Biochemist: The target is archaeal signal recognition particle 19 kDa protein, part of the machinery that directs proteins to membranes.

Its sequence is: MAYDDDTAIVLWPEYFDSGLTRAQGRRLPTALCVKQPSLDMIAKGAILLDLEYRVIEDKSYPSDWPSKRGCVRVEKGKMKKSEILPKIGEILVKNQK

The starting antibody Fv is: VH: QITLKESGPTLVKPTQTLTLTCTVSGFSLTDYGVHWIRQPPGKALEWLGVIWGSGETDYNAAFMSRLTITKDNSKNQVVLTMNNMDPVDTATYYCARFIRRIYSLVYWGQGTLVTVSS VL: DIQMTQSPSSLSASVGDRVTITCKASQDISSFLAWYQQKPGKAPKLLIYDASSRYTGVPDRFSGSGYGTDFTFTISSLQPEDIATYFCQQRLKTPWTFGQGTKLEIK

Computed backbone of the complex, before any changes:
């Protein structure tokens, strides 16, 4: 079964939010998360990983409805989502200061 | 060397369909998105849309009812199709590619002026 | 859509003058702003990206500053070859939008 997910990866702010539980959408250990991650910071992380991206506002992560925090969609390169998420988290934490 | 070049008609009658081709060189269409931008004479540039390396498209909502962007990766061609042309669509049409690290459109075609008149 | 409002729409200055152009975004765009130069009949040329970073080969008389909604582009000492239209562009989200441009002339 082929979906758009095979060609693109969606990066939700909830994945990287240290203020959320995993049930609320956090996908990384809190050491790789930041408070209230913004779409522009996630987009800058995609730039540093040499990924094409677009910011999508007005969408909500399912378990954080009705937040409408948006997301960053990246074109799938050679990297898997499981590789991209920790690297974005590291970039967010490094740039927090 | 990265290049993009627009080709197609320079005169279109109202209600007709415009078809423009962007021929690219120096990069693969499977690796980079190609954007279409237009500029009416003396006015601001308008972003029309993009076709990504994956073949997925994003369109400016103001144009999406009559705009289609397609490509042929093996021919290095990206095609803009815009239906129901009107004199207000008179503009120079560009195709462009960005540099990812700076996230900016850097490689532009020379542009082609399309005039829509009776 | 994010509107980009540029000021002034036209400007006449002498060689050696300091020229300042402003751009205001209708909502917060962080640093996702670029400045372009466009000469008649030519495609736009990138000068400044990420609000303040000079692109390769751009003379240091060109600079940019700002964050959020208010941005400034400066030519520290105007040269004859700087006759052009200058415009800003936001690149935070689609549709990417452009300022209407500032036409710069030399007196």
């Amino acid at each position: 079964m082929a979906y758009d997910d095979d060609t693109a990866i969606v990066l939700w702010p909830e994945y990287f939010d240290s203020g959320l539980t995993r049930a609320q959408g956090r996908r990384l250990p809190t050491a790789l998360c930041v408070k209230q991650p913004s779409l522009d910071m996630i987009a800058k992380g995609a730039i540093l990983l040499d990924l094409e991206y677009r910011v999508i506002e007005d969408k909500s992560y399912p378990s954080d409805w009705p937040s409408k925090r948006g997301c960053v969609r990246v074109e799938k390169g050679k990297m898997k989502k499981s590789e991209i998420l920790p690297k974005i988290g590291e970039i967010l934490v490094k740039n927090q200061k | 060397q990265i290049t993009l070049k627009e080709s197609g008609p320079t005169l279109v009658k109202p209600t007709q369909t415009l078809t423009l081709t962007c021929t690219v060189s120096g990069f693969s269409l499977t690796d980079y998105g190609v954007h279409w931008i237009r500029q009416p004479p003396g006015k601001a540039l308008e972003w029309l849309g993009v076709i990504w390396g994956s073949g997925e498209t994003d369109y400016n909502a103001a144009f999406m009812s009559r705009l289609t962007i397609t490509k042929d990766n093996s021919k290095n061609q990206v095609v803009l199709t815009m239906n129901n042309m009107d004199p207000v669509d008179t503009a120079t049409y560009y195709c462009a590619r960005f540099i990812r690290r700076i996230y900016s459109l850097v490689y532009w075609g020379q542009g082609t002026l399309v005039t829509v008149s009776s | 859509d994010i509107q980009m409002t540029q000021s002034p729409s036209s400007l006449s200055a002498s060689v050696g003058d300091r020229v300042t152009i402003t751009c205001k975004a209708s909502q917060d765009i962080s640093s996702f702003l670029a400045w372009y130069q466009q000469k008649p009949g030519k495609a736009p040329k990138l000068l400044i990206y990420d609000a303040s970073s000079r692109y390769t080969g751009v003379p240091d008389r060109f600079s940019g500053s700002g964050y959020g909604t208010d941005f400034t582009f400066t030519i520290s000492s105007l040269q004859p070859e700087d006759i052009a239209t200058y415009f800003c562009q936001q690149r935070l989200k689609t549709p990417w939008t452009f300022g209407q441009g500032t036409k710069l002339e030399i007196k």

Where is the site?

Structural biologist: Numbering sequentially along each chain, it spans the target's helical D40, A43, K44 and I47, strand residues Y53, R54, V55 and R73, and loop residues D50, L51, E52, E57 and E75. Nothing here is measured; all structures and effects on binding are predictions.

Biochemist: The first trial is heavy-chain R100G, in CDR-H3. What does the arginine touch?

Structural biologist: It lies against target D50, L51 and E52, forming salt bridges with both acids and a hydrogen bond to the D50 backbone. With glycine, predicted affinity falls. No reliable pose emerges, but losing a positive charge beside two acids is a likely cause.

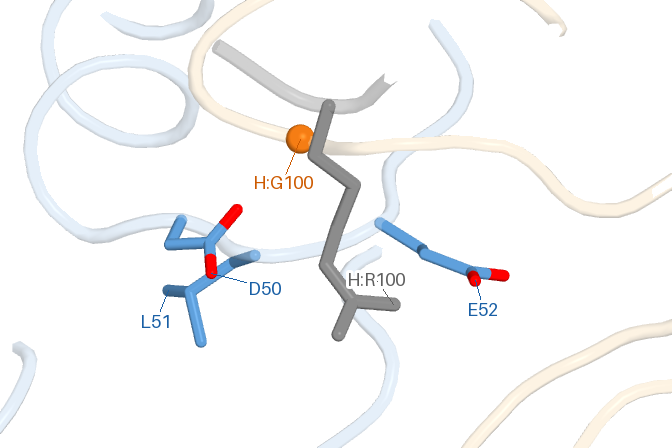
Heavy-chain R100G is shown with the old side chain gray, the new residue orange, and target D50, L51 and E52 blue. Throughout, dashed lines are the polar contacts of just the one model drawn; only those that persist from model to model count as bonds in the text.

Biochemist: What about heavy-chain R100H, facing the same acids?

Structural biologist: It underperforms the starting design in silico. Its placement is uncertain, though histidine is shorter and mostly neutral, so it probably complements them poorly.

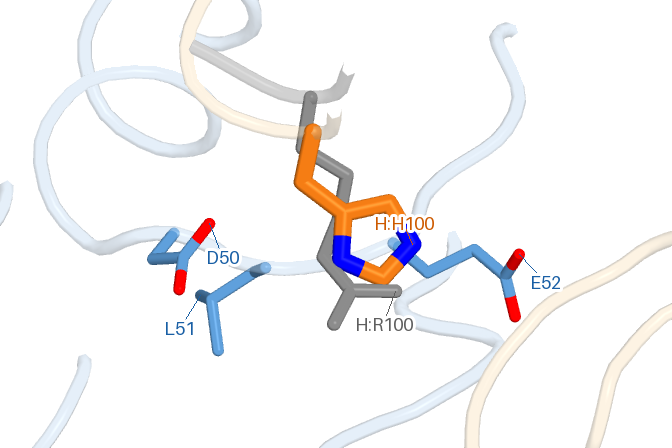
Heavy-chain R100H is shown with target D50, L51 and E52.

Biochemist: And heavy-chain G53H, in CDR-H2?

Structural biologist: The glycine only grazes target E75. Computed binding goes down with histidine. There is no dependable structure, but a ring may crowd the loop or alter its turn.

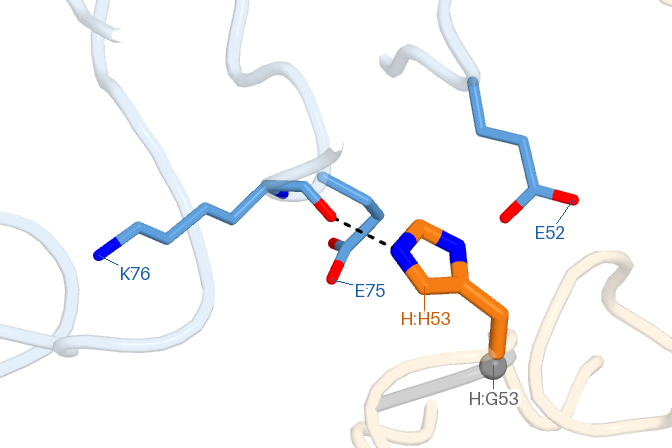
Heavy-chain G53H appears with target E52, E75 and K76.

Biochemist: What does heavy-chain G33R do in CDR-H1?

Structural biologist: This glycine's backbone hydrogen-bonds to target E52. The mutation is disfavored by the calculation. Its contacts are unresolved; perhaps arginine lacks room, however suitable its charge.

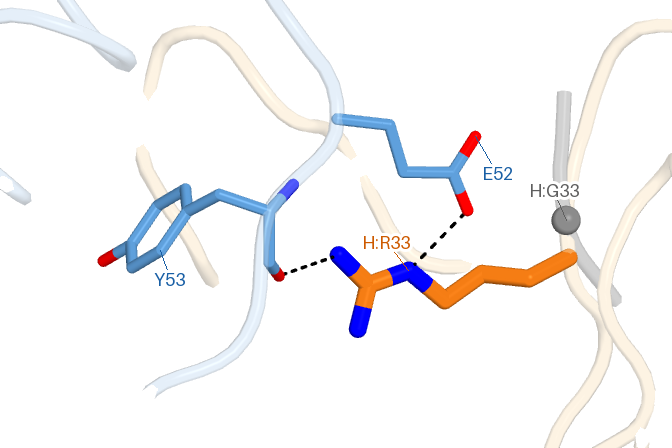
Heavy-chain G33R appears with target E52 and Y53.

Biochemist: How does heavy-chain R100L fare, replacing the arginine that pairs with target D50 and E52?

Structural biologist: Predicted affinity falls sharply. The geometry is uncertain, but leucine could shield those acids from water while offering no compensating charge.

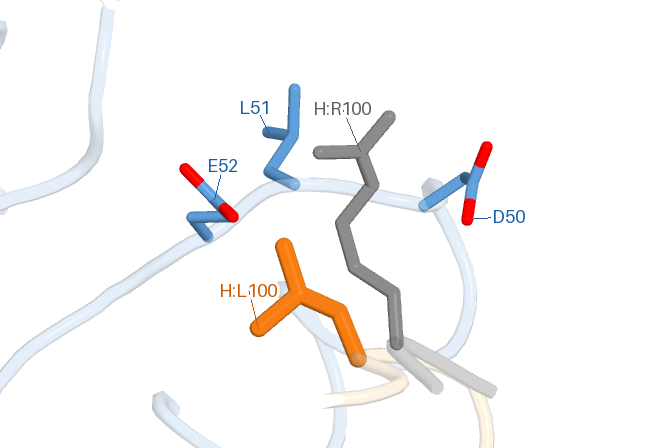
Heavy-chain R100L is laid onto the earlier design's pose beside target D50, L51 and E52.

Biochemist: And heavy-chain R100K, at that same acidic loop?

Structural biologist: Predicted affinity rises greatly, making this the best design so far. Lysine rests against target D50 and E52, and the backbone of heavy-chain R101 gains a hydrogen bond to that D50. The series suggests that positive charge matters here. Lysine's slimmer tip may let the loop settle, but arginine's salt bridges are gone, so the contacts only partly explain the gain.

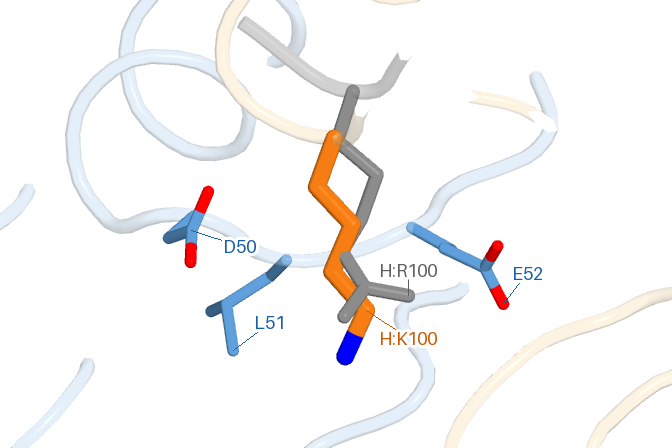
Heavy-chain R100K is shown with target D50, L51 and E52.

Biochemist: Carrying that lysine forward, what about heavy-chain F98R with Y103V, both in CDR-H3?

Structural biologist: F98 just brushes target E52, while Y103 lies against target I47 and Y53 and hydrogen-bonds to the latter's backbone. The predicted effect is strongly negative. No trustworthy pose results. Valine lacks tyrosine's reach and hydroxyl, but either mutation could be responsible.

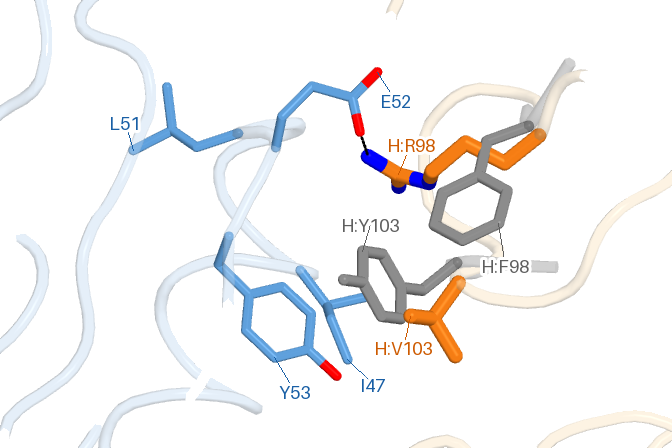
Heavy-chain F98R and Y103V appear with target I47, L51, E52 and Y53.

Biochemist: Suppose heavy-chain Y103V comes with W52N, in CDR-H2.

Structural biologist: The tyrosine has those same partners, and the tryptophan contacts target E52, R54 and E75. This pair heavily underperforms the best design so far in silico. Its arrangement is unclear. Removing two aromatics probably costs much contact surface, though their shares cannot be separated.

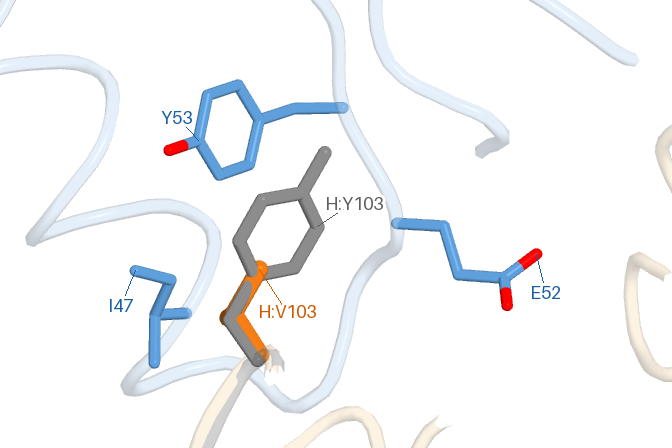
Heavy-chain Y103V is laid onto the earlier design's pose beside target I47, E52 and Y53.

Biochemist: What if heavy-chain W52Y alone replaces that tryptophan?

Structural biologist: Computed binding goes down. Tyrosine keeps target R54 and E75 but loses E52, which heavy-chain F98 now meets more closely. The larger indole seems better at spanning this patch.

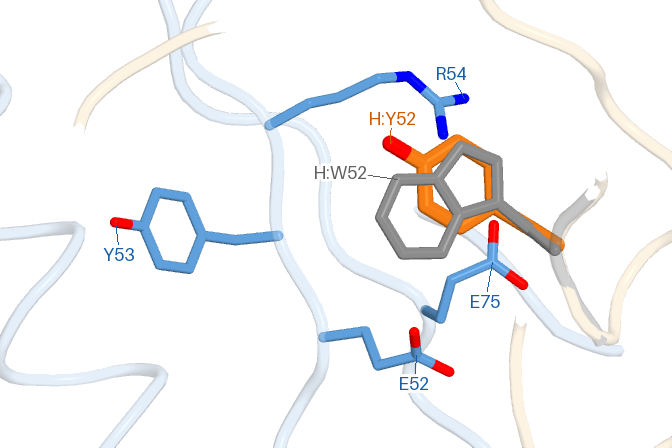
Heavy-chain W52Y is shown with target E52, Y53, R54 and E75.

Biochemist: How about heavy-chain D58Q, also in CDR-H2?

Structural biologist: The aspartate forms a salt bridge with target R54. Glutamine is strongly disfavored by the calculation. It cannot be placed reliably, but losing the charge pair is the simplest explanation.

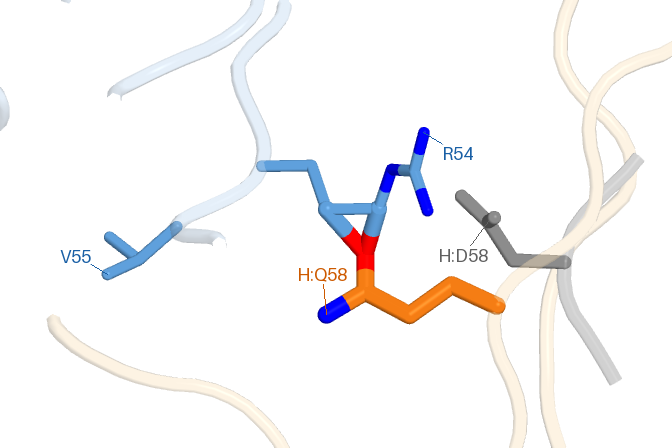
Heavy-chain D58Q appears with target R54 and V55.

Biochemist: What happens with heavy-chain G33E and K100R together?

Structural biologist: The glycine's backbone bonds to target E52, and the lysine touches target D50 and E52. Predicted affinity falls steeply, and the pose is uncertain. Glutamate might repel E52, but restoring arginine already undoes a large predicted gain, so G33E cannot be judged separately.

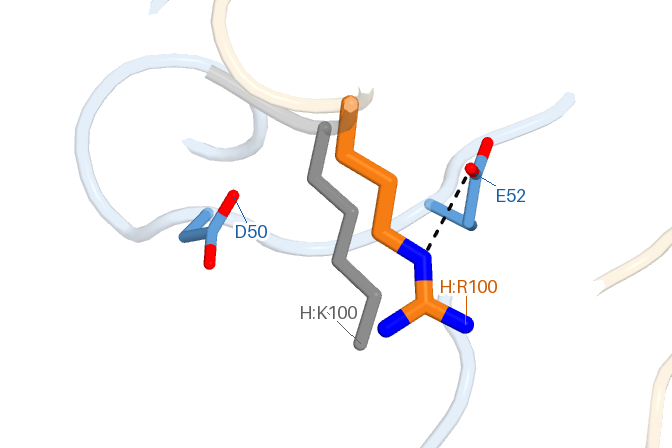
Heavy-chain K100R is shown with target D50 and E52.

Biochemist: And heavy-chain S54L, in CDR-H2?

Structural biologist: Serine hydrogen-bonds to target E75 through both backbone and side chain. Computed binding goes down a long way. No clear structure emerges, but leucine has no hydroxyl and may be too bulky beside that acid.

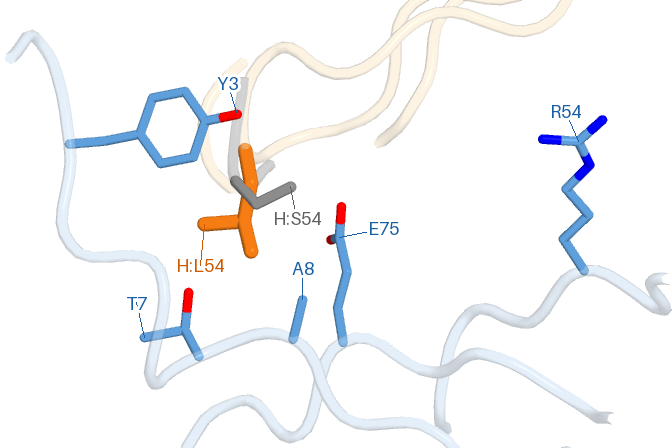
Heavy-chain S54L appears with target Y3, T7, A8, R54 and E75.

Biochemist: What does heavy-chain Y32D do in CDR-H1?

Structural biologist: The tyrosine makes only glancing contact with target E52. The predicted effect is large and negative. That faint contact does not explain it, and the new geometry is unresolved. Aspartate may repel E52, or the ring may support the antibody's own loops.

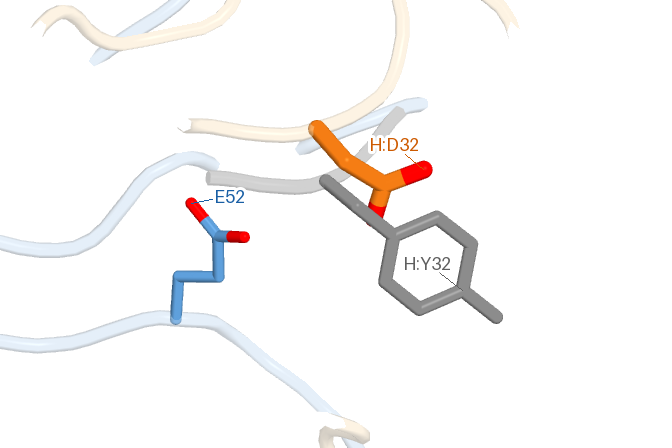
Heavy-chain Y32D is shown with target E52.

Biochemist: How does heavy-chain R101K fare in CDR-H3?

Structural biologist: The arginine's backbone hydrogen-bonds to target D50. Lysine underperforms in silico. It touches D50 without that bond and instead hydrogen-bonds to the backbone of target L48. The loop may shift unfavorably, though the contacts give no clear reason.

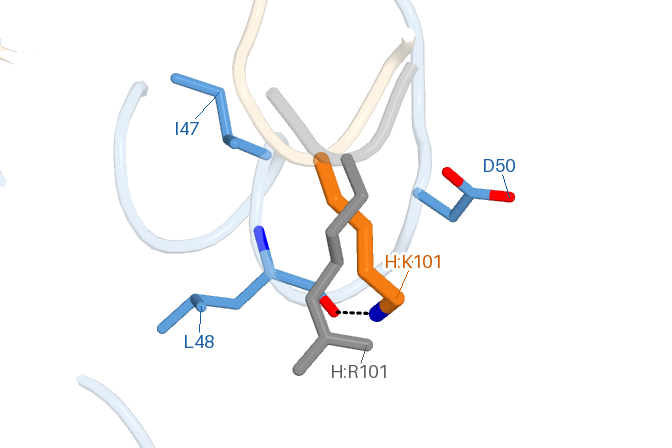
Heavy-chain R101K appears with target I47, L48 and D50.

Biochemist: And heavy-chain F98I, where the ring scarcely reaches target E52?

Structural biologist: It is favored by the calculation and becomes the best design so far. Isoleucine sits against E52, as heavy-chain Y103 now does too, although heavy-chain R101 loses its backbone bond to target D50. The smaller, branched side chain may allow closer packing.

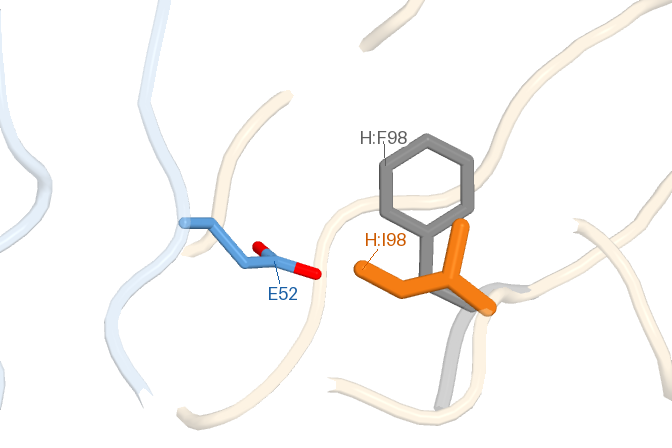
Heavy-chain F98I is shown with target E52.

Biochemist: With that isoleucine kept, what about heavy-chain R101H?

Structural biologist: The arginine now only skims target I47 and D50. Predicted affinity is essentially unchanged, so arginine stays. Histidine restores the backbone bond to D50, which suggests that this bond alone decides little.

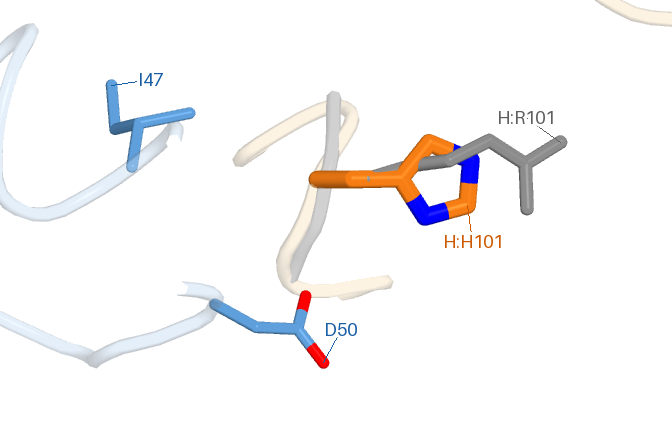
Heavy-chain R101H appears with target I47 and D50.

Biochemist: What does light-chain S31E do in CDR-L1?

Structural biologist: In this design, the serine is in marginal contact with target K44. Computed binding holds about level, and the mutation is not kept. Glutamate forms a salt bridge with K44 while light-chain S30 loses its hydrogen bond to that lysine, so the changes may cancel.

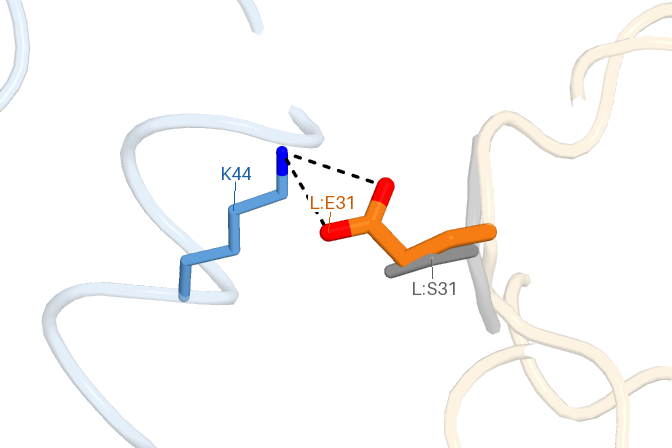
Light-chain S31E is shown with target K44.

Biochemist: And heavy-chain T57K, in CDR-H2, with light-chain R91Y, in CDR-L3?

Structural biologist: The threonine has no lasting target contact, and the arginine's backbone hydrogen-bonds to target Y53. In silico, the pair outperforms the best design so far and is kept. Tyrosine retains that bond, and lysine finds no steady partner on the target. Target K44 gains a salt bridge with light-chain D50 and loses its hydrogen bond to light-chain S30. The benefit may be indirect, and neither mutation can be credited alone.

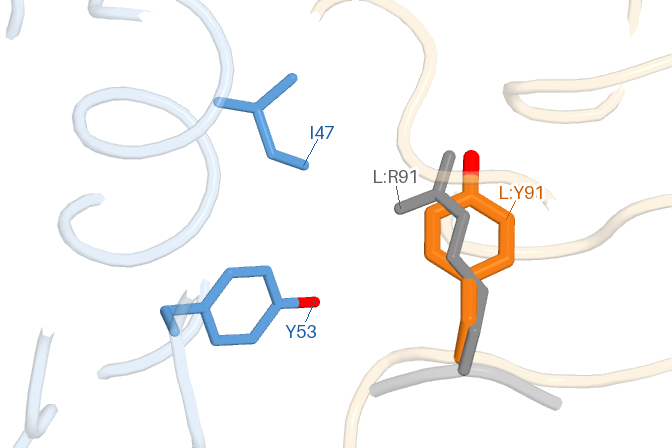
Light-chain R91Y appears with target I47 and Y53.

Biochemist: Which design is best overall?

Structural biologist: The one carrying heavy-chain T57K, F98I and R100K with light-chain R91Y. It far outperforms the start in silico, and its interface is predicted with confidence.

Its sequence is: VH: QITLKESGPTLVKPTQTLTLTCTVSGFSLTDYGVHWIRQPPGKALEWLGVIWGSGEKDYNAAFMSRLTITKDNSKNQVVLTMNNMDPVDTATYYCARIIKRIYSLVYWGQGTLVTVSS VL: DIQMTQSPSSLSASVGDRVTITCKASQDISSFLAWYQQKPGKAPKLLIYDASSRYTGVPDRFSGSGYGTDFTFTISSLQPEDIATYFCQQYLKTPWTFGQGTKLEIK

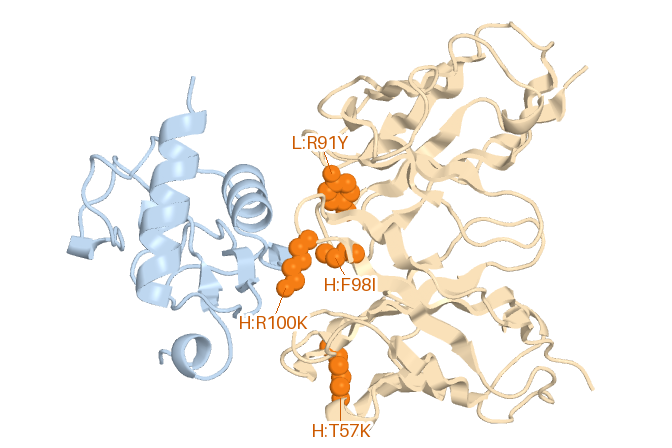
The final complex shows the target pale blue, the binder pale orange, and side chains differing from the start as orange spheres.

Biochemist: So what does this target want from a binder?

Structural biologist: The predictions favor charges matched patch by patch. Target D50 and E52 suit a positive side chain at heavy-chain 100, especially lysine, with isoleucine packing nearby at heavy-chain 98. Target R54 and R73 are met by acids, with heavy-chain E56 reaching both and D58 pairing with R54. Light-chain D50 and K93 pair with target K44 and E57, respectively.

Aromatics supply broad contact: heavy-chain W52 across target E52, R54 and E75, and heavy-chain Y103 with light-chain F32 around target I47 and Y53. Heavy-chain S54 offers target E75 a small hydrogen-bond donor. The roles of heavy-chain E56 and these light-chain residues rest on modelled contacts alone, and heavy-chain Y103 changes only alongside other mutations.

On the heavy chain, the predictions argue against bulky replacements for G33, G53 or S54, neutral residues at 58 or 100, aspartate at 32, lysine at 101, and a smaller ring at 52.